# Shaping a minibinder against an HD domain protein

A phenylalanine stands out from one helix of the target, an HD domain protein, its ring set among the aliphatic side chains and lysines that make up most of the binding site. The binder is a helical miniprotein of 93 residues. Nothing here has been tested in the laboratory: the structures and all effects on binding are computed.

Target sequence: MLKLIKALVISMKAHKGQKDKAGKKYIFHPIKVAMLSKGYKTKIVALLHDVIEDSEVTIEDLSKHFDEDIVLAIDCITKKGQDYQEYLNIVKNNELARKVKIADLTHNSNLNRLEKITEIDRMRKEKYLKAIEFLRN

Starting binder sequence: MTAAQRAELIRLLFRAVKFAEQAAEKGESEEDFEDMEEAADALVKLLKAGGKGPEEAIAALEKFVKKMEKKHPSFFENADEESKAYEGEDQTF

Co-folded model of the target and the binder:
């Protein structure tokens, strides 16, 4: 419980003022990904999976509050300039990161949350579905 | 932190998590989520203090949770039953 709420609070502060493509508070994205994730460690990783990419939060900041396996999973799921397939291989080899990335891609592939759907949106959905298949196998 | 303060903090934190999940699912409580952010500032202070002096965080959470229970009673349905799934989690600061 306390580790989960620590993750939620850190995520809320990190994403304060950020909006998604639909104009909603960005914090709802990591909450939705956490709801799709089973297990408390996977939910913690889900809440924090974008904080390094989208804020000034660092691995060192997270290490003060979370165990090494959680911090490693967040590090793995944070893209660092790898090509997409190389990135997916890194994620696939970390069980917590893999589970969270599947939930993340599942949520991002839901076109019904967009008011207008473009051809680019449909192409992204196909890319995400292929990535989900790769991570599951 | 006393055992009573820890128990009350955990109860309030679980209800705050329930609110956040329902607000994200329904989307209709985005403005109320801003009220949660104010309570979160007191929690950040408690985390930085290593769990010392929890009175401000308890008071802020209690005010928020009471407001949300009155405004959104359906968000907290089955909360007591669901809290059992979190028993045994790390509860130290």
């Amino acid at each position: 419980m306390l580790k989960l709420i620590k993750a939620l609070v850190i995520s809320m502060k990190a994403h304060k003022g950020q909006k998604d493509k639909a104009g909603k508070k960005y914090i709802f994205h990591p909450i939705k990904v956490a709801m799709l994730s089973k297990g408390y460690k996977t939910k913690i990783v889900a809440l924090l999976h974008d904080v390094i990419e989208d804020s000034e939060v660092t691995i060192e900041d997270l290490s003060k509050h979370f165990d090494e396996d959680i911090v490693l999973a967040i590090d793995c799921i944070t893209k660092k300039g790898q090509d997409y397939q190389e990135y997916l291989n890194i994620v696939k080899n970390n069980e917590l990161a893999r589970k969270v990335k599947i939930a993340d891609l599942t949520h991002n592939s839901n076109l019904n949350r967009l008011e207008k759907i473009t051809e680019i949106d449909r192409m992204r959905k196909e890319k995400y579905l292929k990535a989900i298949e790769f991570l599951r196998n | 932190m006393t055992a009573a303060q820890r128990a009350e903090l955990i109860r309030l934190l679980f209800r705050a998590v329930k609110f956040a999940e329902q607000a994200a699912e329904k989307g209709e409580s985005e403005e109320d989520f801003e009220d949660m952010e104010e309570a979160a500032d007191a929690l950040v202070k408690l985390l930085k203090a290593g769990g010392k002096g929890p009175e401000e965080a308890i008071a802020a959470l209690e005010k928020f949770v009471k407001k949300m229970e009155k405004k959104h009673p359906s968000f907290f349905e089955n909360a007591d039953e669901e809290s059992k799934a979190y028993e045994g989690e790390d509860q130290t600061f």

Every substitution is in the binder. Each mutant is built on and compared with the incumbent, the best design up to that point, and its substitutions are carried forward only if it takes over that role.

## The central helices and the target's hydrophobic face

Q: How does Phe14Lys + Phe33Glu compare with the starting design?

A: It is disfavored by the calculation. In the starting binder, Phe14 on helix 1 rests against target Met1, and Phe33 on helix 2 against target Met12, Ile27 and Phe28. The mutant cannot be placed reliably, so its contacts are unknown. Charged groups probably suit these nonpolar partners poorly, though neither substitution can be singled out.

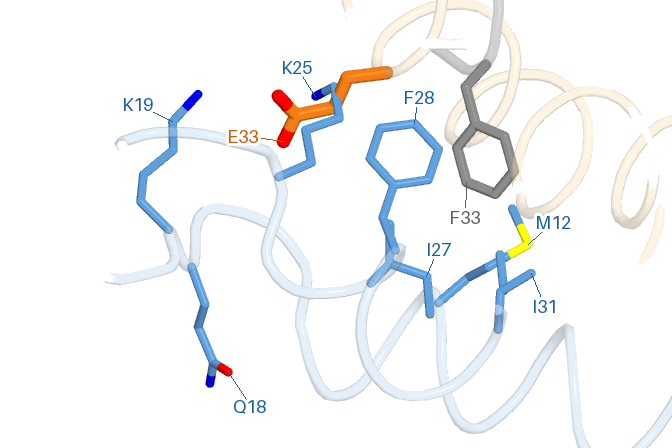
Phe33Glu, overlaid on the earlier pose, with the old side chain gray, the new one orange and target residues, including Met12, Lys25, Ile27 and Phe28, blue. Only one of the repeated predictions is pictured each time, with dashes for its possible hydrogen bonds; the text follows the consensus of the predictions, so the two can differ.

Q: What does Ala16Tyr + Leu43Val do?

A: This mutant is predicted to bind far more tightly and becomes the incumbent. Ala16 on binder helix 1 has no lasting contact, whereas tyrosine reaches target Leu8 and Met12. On binder helix 2, Leu43 only grazes target Val9, while valine settles against it. The ring plausibly fills empty space as the shorter branch improves the fit, but their separate shares are unknown.

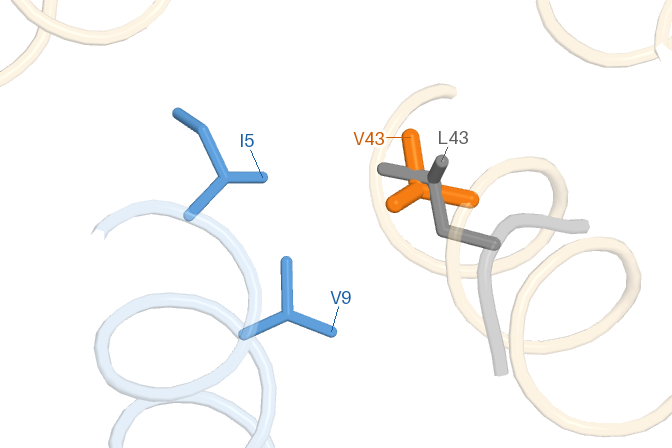
Leu43Val beside target Ile5 and Val9.

Q: What follows from Phe33Tyr?

A: Predicted affinity is higher, and the substitution is carried forward. Both rings lie against target Lys25, Ile27 and Phe28. Elsewhere, binder Asp90 gains a salt bridge to target Lys3, while binder Ala40 and Val44 lose target Val9 and Lys13, respectively. A hydroxyl may suit the lysine edge of a hydrophobic patch, but the unchanged local contacts do not explain the gain.

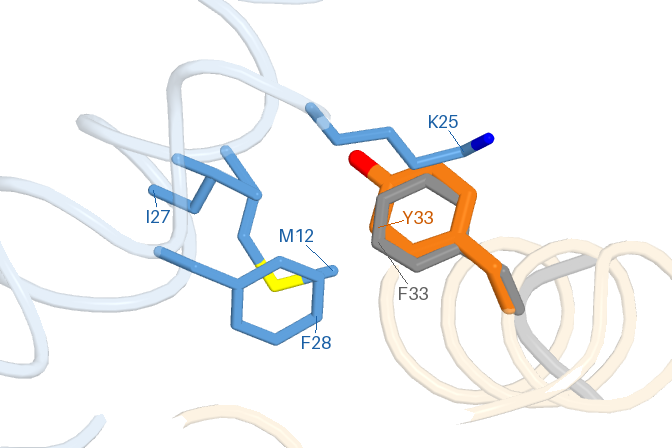
Phe33Tyr with target Met12, Lys25, Ile27 and Phe28.

Q: How does Ala20Met fare?

A: It is predicted to be harmful. Alanine, on binder helix 1, brushes target Leu8, Phe28 and Ile31; methionine presses against target Leu8, Met12 and Ile31. Fuller contact need not mean a better fit: a long, flexible chain may crowd this space or pay a price for being held still.

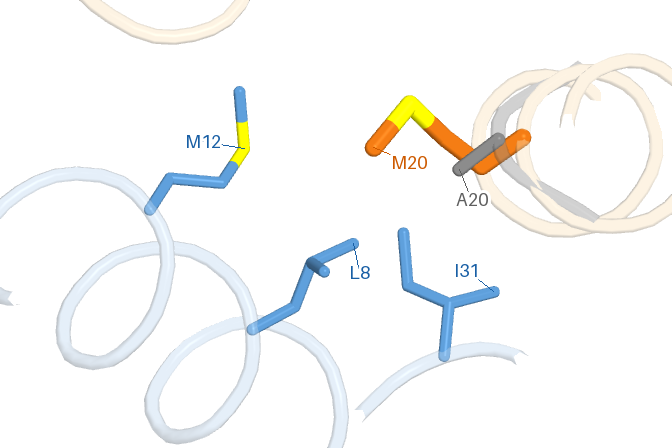
Ala20Met among target Leu8, Met12 and Ile31.

Q: What is the effect of Ala24Thr + Tyr86Phe?

A: The pair is strongly disfavored by the calculation. Ala24 on binder helix 1 nestles against target Phe28, Ile31 and Lys32, and threonine adds target Met35. On binder helix 4, residue 86 keeps target Met1 and adds target Leu4. Binder Val44 regains target Lys13, but binder Ile10 and Ala23 lose target Leu2 and Phe28. The branched threonine may wedge helix 1 away.

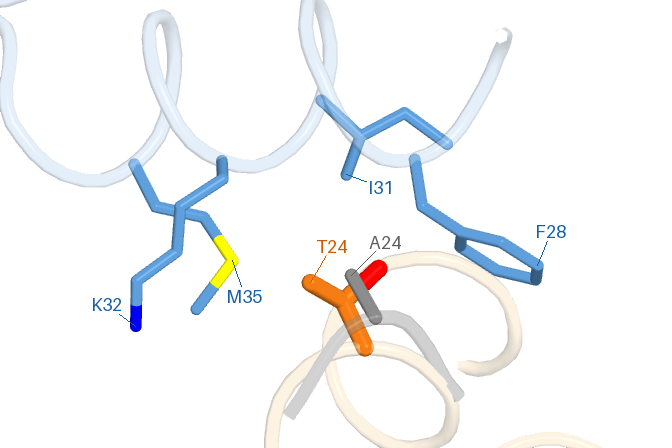
Ala24Thr with target Phe28, Ile31, Lys32 and Met35.

Q: Where does Ala24Ser + Asp90Leu rank?

A: Predicted affinity is much lower. In the incumbent, Ala24 sits against target Phe28, Ile31 and Lys32, and Asp90 in the binder's tail pairs with target Lys3. No dependable pose emerges for the mutant. Serine brings a hydroxyl to a largely nonpolar spot and leucine cannot form a salt bridge, so either could contribute.

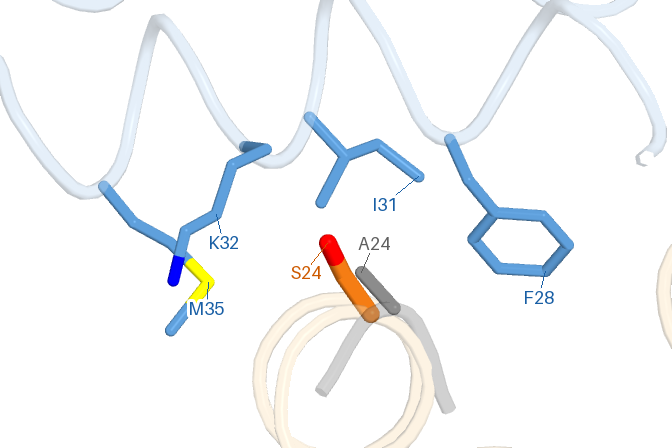
Ala24Ser near target Phe28, Ile31, Lys32 and Met35.

## Around the target's N-terminus

Q: What happens with Phe14His + Phe93Val?

A: The mutant is predicted to bind far more weakly. Histidine still meets target Met1, but where the binder's terminal Phe93 leans on target Leu2, valine only skims target Leu2 and Lys6. Binder Ile10 also loses target Leu2, and binder Asp90 loses its salt bridge. Together, the substitutions appear to thin the hydrophobic cover over the target's N-terminus.

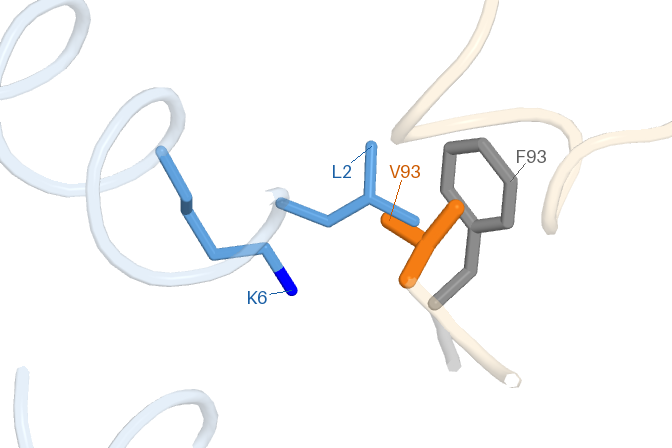
Phe93Val beside target Leu2 and Lys6.

Q: How does Leu47Asn + Tyr86Trp compare?

A: It is predicted to be very damaging. In the incumbent, Leu47 on helix 2 lies along target Lys6, and Tyr86 touches target Met1. The mutant's placement is too uncertain to read contacts from. Asparagine may match the lysine's hydrocarbon stem poorly, and tryptophan may not fit where tyrosine does, but both ideas are conjecture.

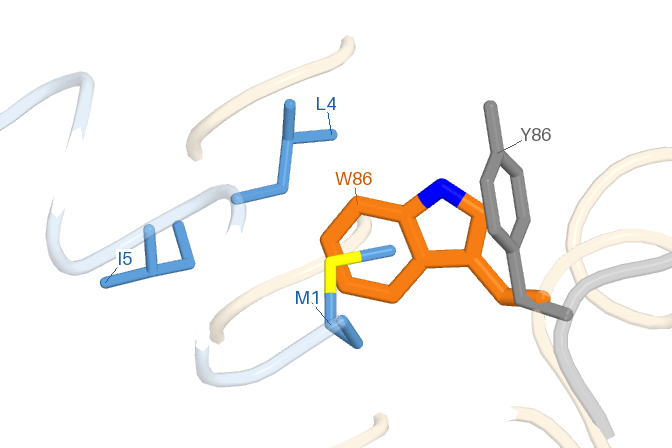
Tyr86Trp, overlaid on the earlier pose, with target Met1, Leu4 and Ile5.

Q: What does Tyr86Phe do alone?

A: It is disfavored by the calculation. The ring stays on target Met1, yet binder Ile10 loses target Leu2, and binder Asp90 loses its bridge to target Lys3. The hydroxyl may help position this end of the binder. The penalty is smaller than for Ala24Thr + Tyr86Phe, suggesting that threonine carries a cost of its own.

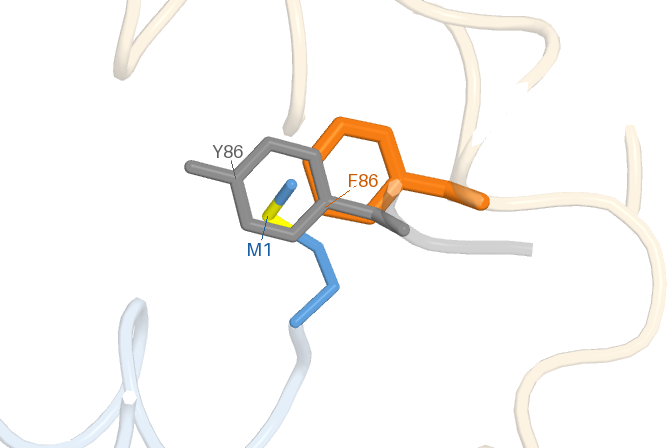
Tyr86Phe next to target Met1.

Q: How does Leu13Phe + Asp90Asn fare?

A: Predicted affinity drops sharply. Residue 13 on binder helix 1 contacts target Ile5 as either leucine or phenylalanine. At binder position 90, asparagine gives up the bridge to target Lys3 and finds no stable partner. The bulkier ring might hold the helices apart, but this pair does not separate size from charge.

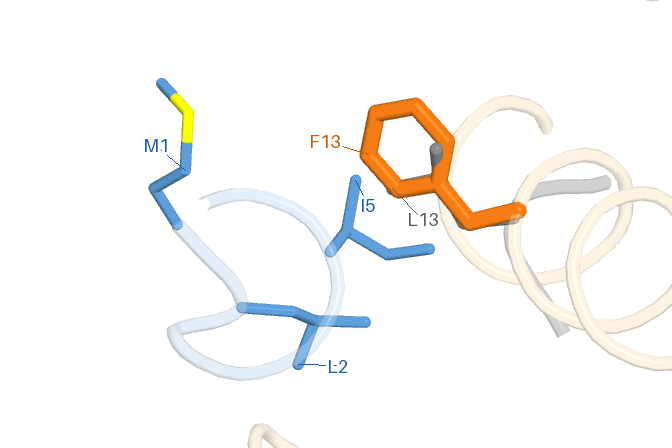
Leu13Phe with target Met1, Leu2 and Ile5.

Q: What comes of Glu89Lys?

A: The charge reversal is predicted to be tolerated, with no clear gain, so the incumbent stays. This tail glutamate hydrogen-bonds to the backbone of target Met1; lysine does so through its own backbone, which needs no particular side chain. Binder Asp90 trades its salt bridge for a backbone hydrogen bond with target Leu2, and binder Val44 and Tyr86 pick up target Lys13 and Tyr40. The tail seems adaptable.

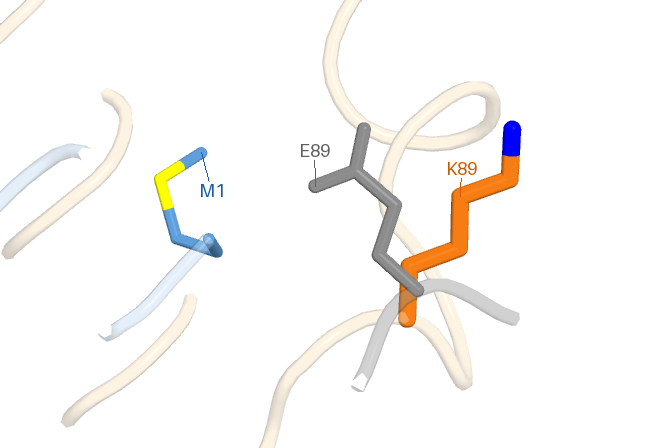
Glu89Lys beside target Met1.

## Helix 1 and the lysine beside helix 2

Q: What is the result of Val17Leu + Glu30Trp?

A: Much weaker binding is predicted. On binder helix 1, Val17 touches target Ile5, and leucine extends to target Leu4 as well. On helix 2, tryptophan replaces Glu30's salt bridge to target Lys25 with simple packing. Binder Glu37 gains target Lys16, but binder Ile10 and Ala24 lose target Leu2 and Lys32. Crowding, the missing charge pair or both could be responsible.

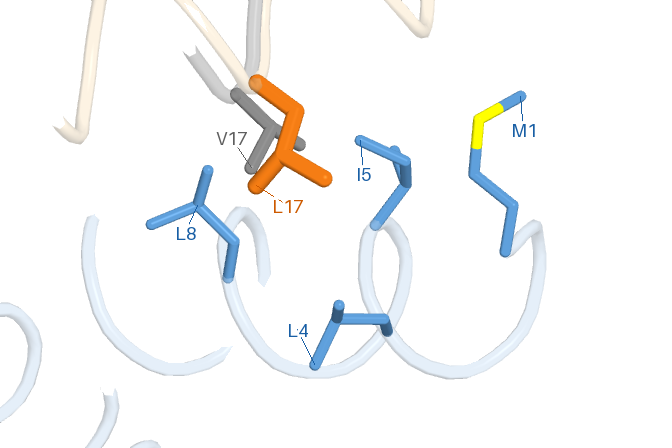
Val17Leu among target Met1, Leu4, Ile5 and Leu8.

Q: Where does Tyr33Glu + Gln91Ile rank?

A: The calculation disfavors it heavily. Glutamate keeps target Lys25 and Phe28 and forms a salt bridge with the lysine, but loses the tyrosine's contact with target Ile27. In the tail, glutamine's glancing touch on target Met1 and Leu2 becomes firmer isoleucine contact with Leu2. The binder shifts, and its Ile10, Ala23 and Glu30 lose their links to target Leu2, Phe28 and Lys25. Both mutants carrying Glu33 fare poorly, which suggests that a charge cannot stand in for the ring.

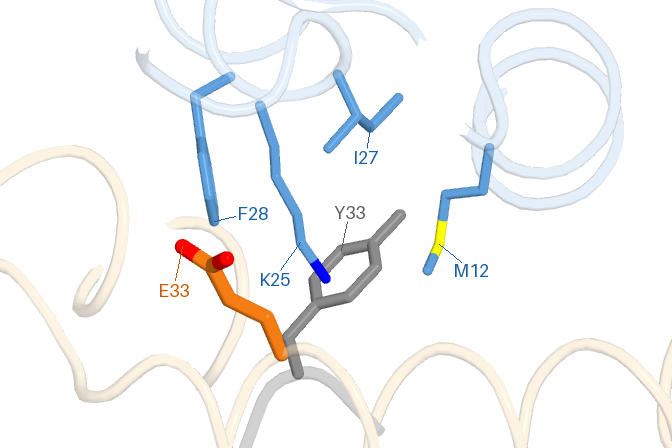
Tyr33Glu with target Met12, Lys25, Ile27 and Phe28.

Q: What does Glu30Asp do?

A: It is predicted to be harmless, but offers no advantage and is not kept. The shorter acid still forms the salt bridge to target Lys25, so length seems unimportant here. Binder Asp90 again loses its bridge to target Lys3 without evident cost, a sign that this tail interaction is dispensable.

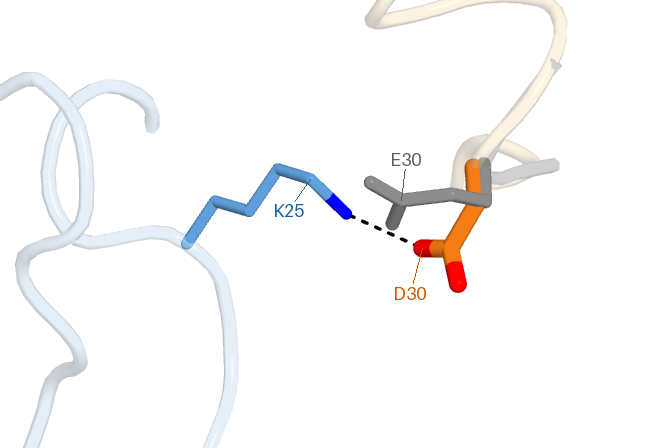
Glu30Asp beside target Lys25.

## Along helix 1 and out to the tail

Q: How does Leu13Ser compare?

A: It is predicted to be highly advantageous, and this mutant becomes the incumbent. Serine touches target Ile5, as leucine does. Around it, binder Leu9 gains target Leu2, and binder Ile10 and Val17 gain target Met1, although binder Asp90 loses its salt bridge. A small residue probably lets helix 1 settle closer, an inference that also fits the poor showing of the mutant with Phe13.

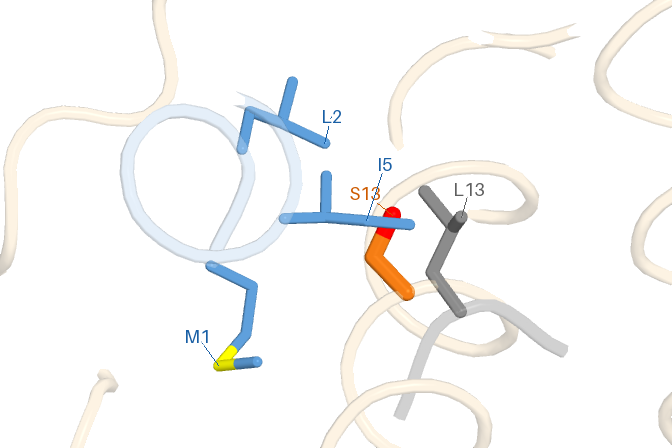
Leu13Ser with target Met1, Leu2 and Ile5.

Q: What follows from Glu21Ile?

A: Predicted affinity is about the same, and glutamate stays. Isoleucine preserves this helix 1 position's contact with target Met35 but not its salt bridge to target Lys43. Target Met1 exchanges binder Val17 for Ser13, and binder Lys48 comes near the like-charged target Lys13. The bridge may be worth little, or hydrophobic contact may compensate for it.

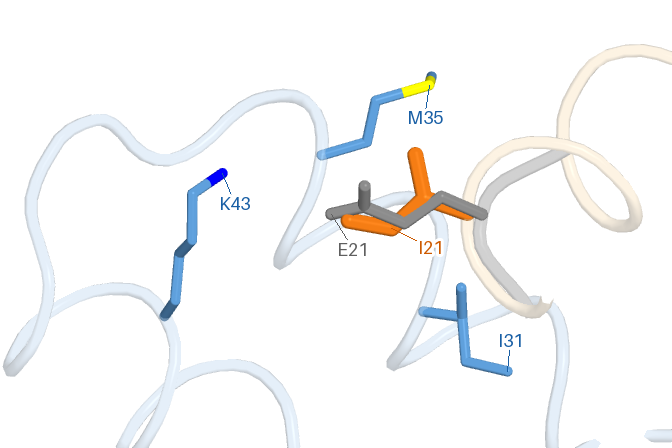
Glu21Ile near target Ile31, Met35 and Lys43.

Q: What is the effect of Tyr16Phe?

A: The calculation favors neither ring, so tyrosine remains. Both lie against target Ile5, Leu8 and Met12. Near target Lys13, binder Val44 loses contact and binder Lys48 approaches. At position 16 the ring appears to do the work, and the hydroxyl is optional, in contrast to binder position 86.

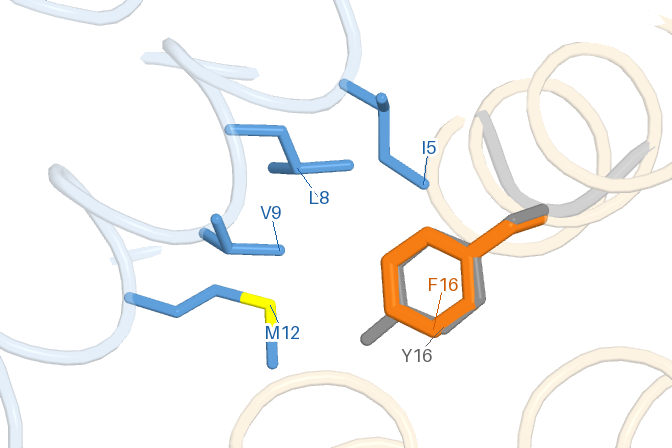
Tyr16Phe among target Ile5, Leu8, Val9 and Met12.

Q: How does Asp90Lys fare?

A: It is predicted to be tolerated, without displacing the incumbent. Aspartate has a backbone hydrogen bond to target Tyr40 but sits near the negative target Asp67; lysine makes no persistent contact. Elsewhere, binder Ser13 gains target Met1 and binder Lys48 nears target Lys13. Losing a bond and a repulsion may cancel out, or the position may simply matter little.

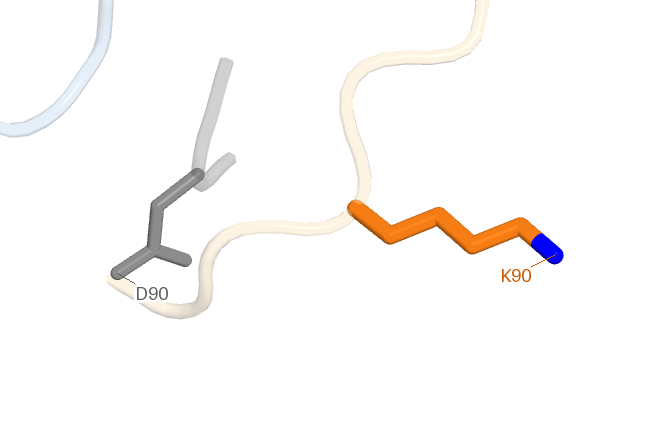
Asp90Lys, with the old binder overlaid on the new pose and no target residue near enough to draw.

Q: What happens with Ala24Asp + Asp90Thr?

A: The mutant is predicted to bind much more weakly. Aspartate keeps target Phe28 and forms a salt bridge with target Lys32, but loses alanine's contact with target Ile31. Threonine lets go of target Tyr40. Target Met1 swaps binder Val17 for Ser13, and binder Lys48 approaches target Lys13. Since Asp90Lys sheds its contacts harmlessly, the likelier cause is a carboxylate pushed against nonpolar surface at position 24.

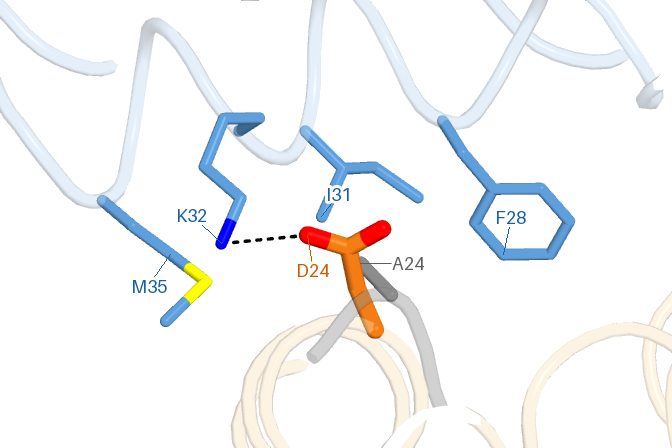
Ala24Asp with target Phe28, Ile31, Lys32 and Met35.

## The whole interface

The best design of the series is Leu13Ser + Ala16Tyr + Phe33Tyr + Leu43Val, which is predicted to bind far more tightly than the start, with a confidently modelled interface.

Final binder sequence: MTAAQRAELIRLSFRYVKFAEQAAEKGESEEDYEDMEEAADAVVKLLKAGGKGPEEAIAALEKFVKKMEKKHPSFFENADEESKAYEGEDQTF

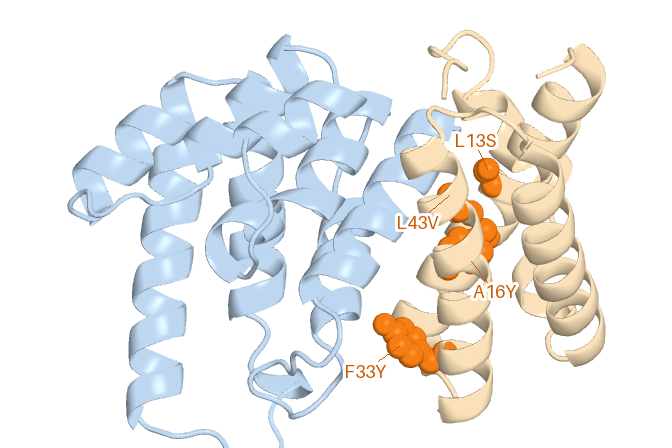
The final complex, with the target pale blue, the binder pale orange and side chains that differ from the start shown as orange spheres.

The predictions favor a binder that combines aromatic rings with small residues where the helices come close. Binder position 16 takes tyrosine or phenylalanine against target Ile5, Leu8 and Met12, and position 33 prefers tyrosine against target Lys25, Ile27 and Phe28. Serine is favored at 13 and alanine at 20. Alanine also looks best at 24, and valine suits 43, though both are varied only in pairs.

Around this core, the predictions favor binder Tyr86 over phenylalanine beside target Met1. Paired substitutions give weaker grounds for keeping binder Phe14, Val17, Leu47 and Phe93 against the target's N-terminal stretch, and an acid of either length at 30 opposite target Lys25. Binder positions 21, 89 and 90 tolerate changes of charge. The things to avoid are bulk at 13 and 20, polar or larger side chains at 24, and charges in place of interface rings, even when they offer a new salt bridge.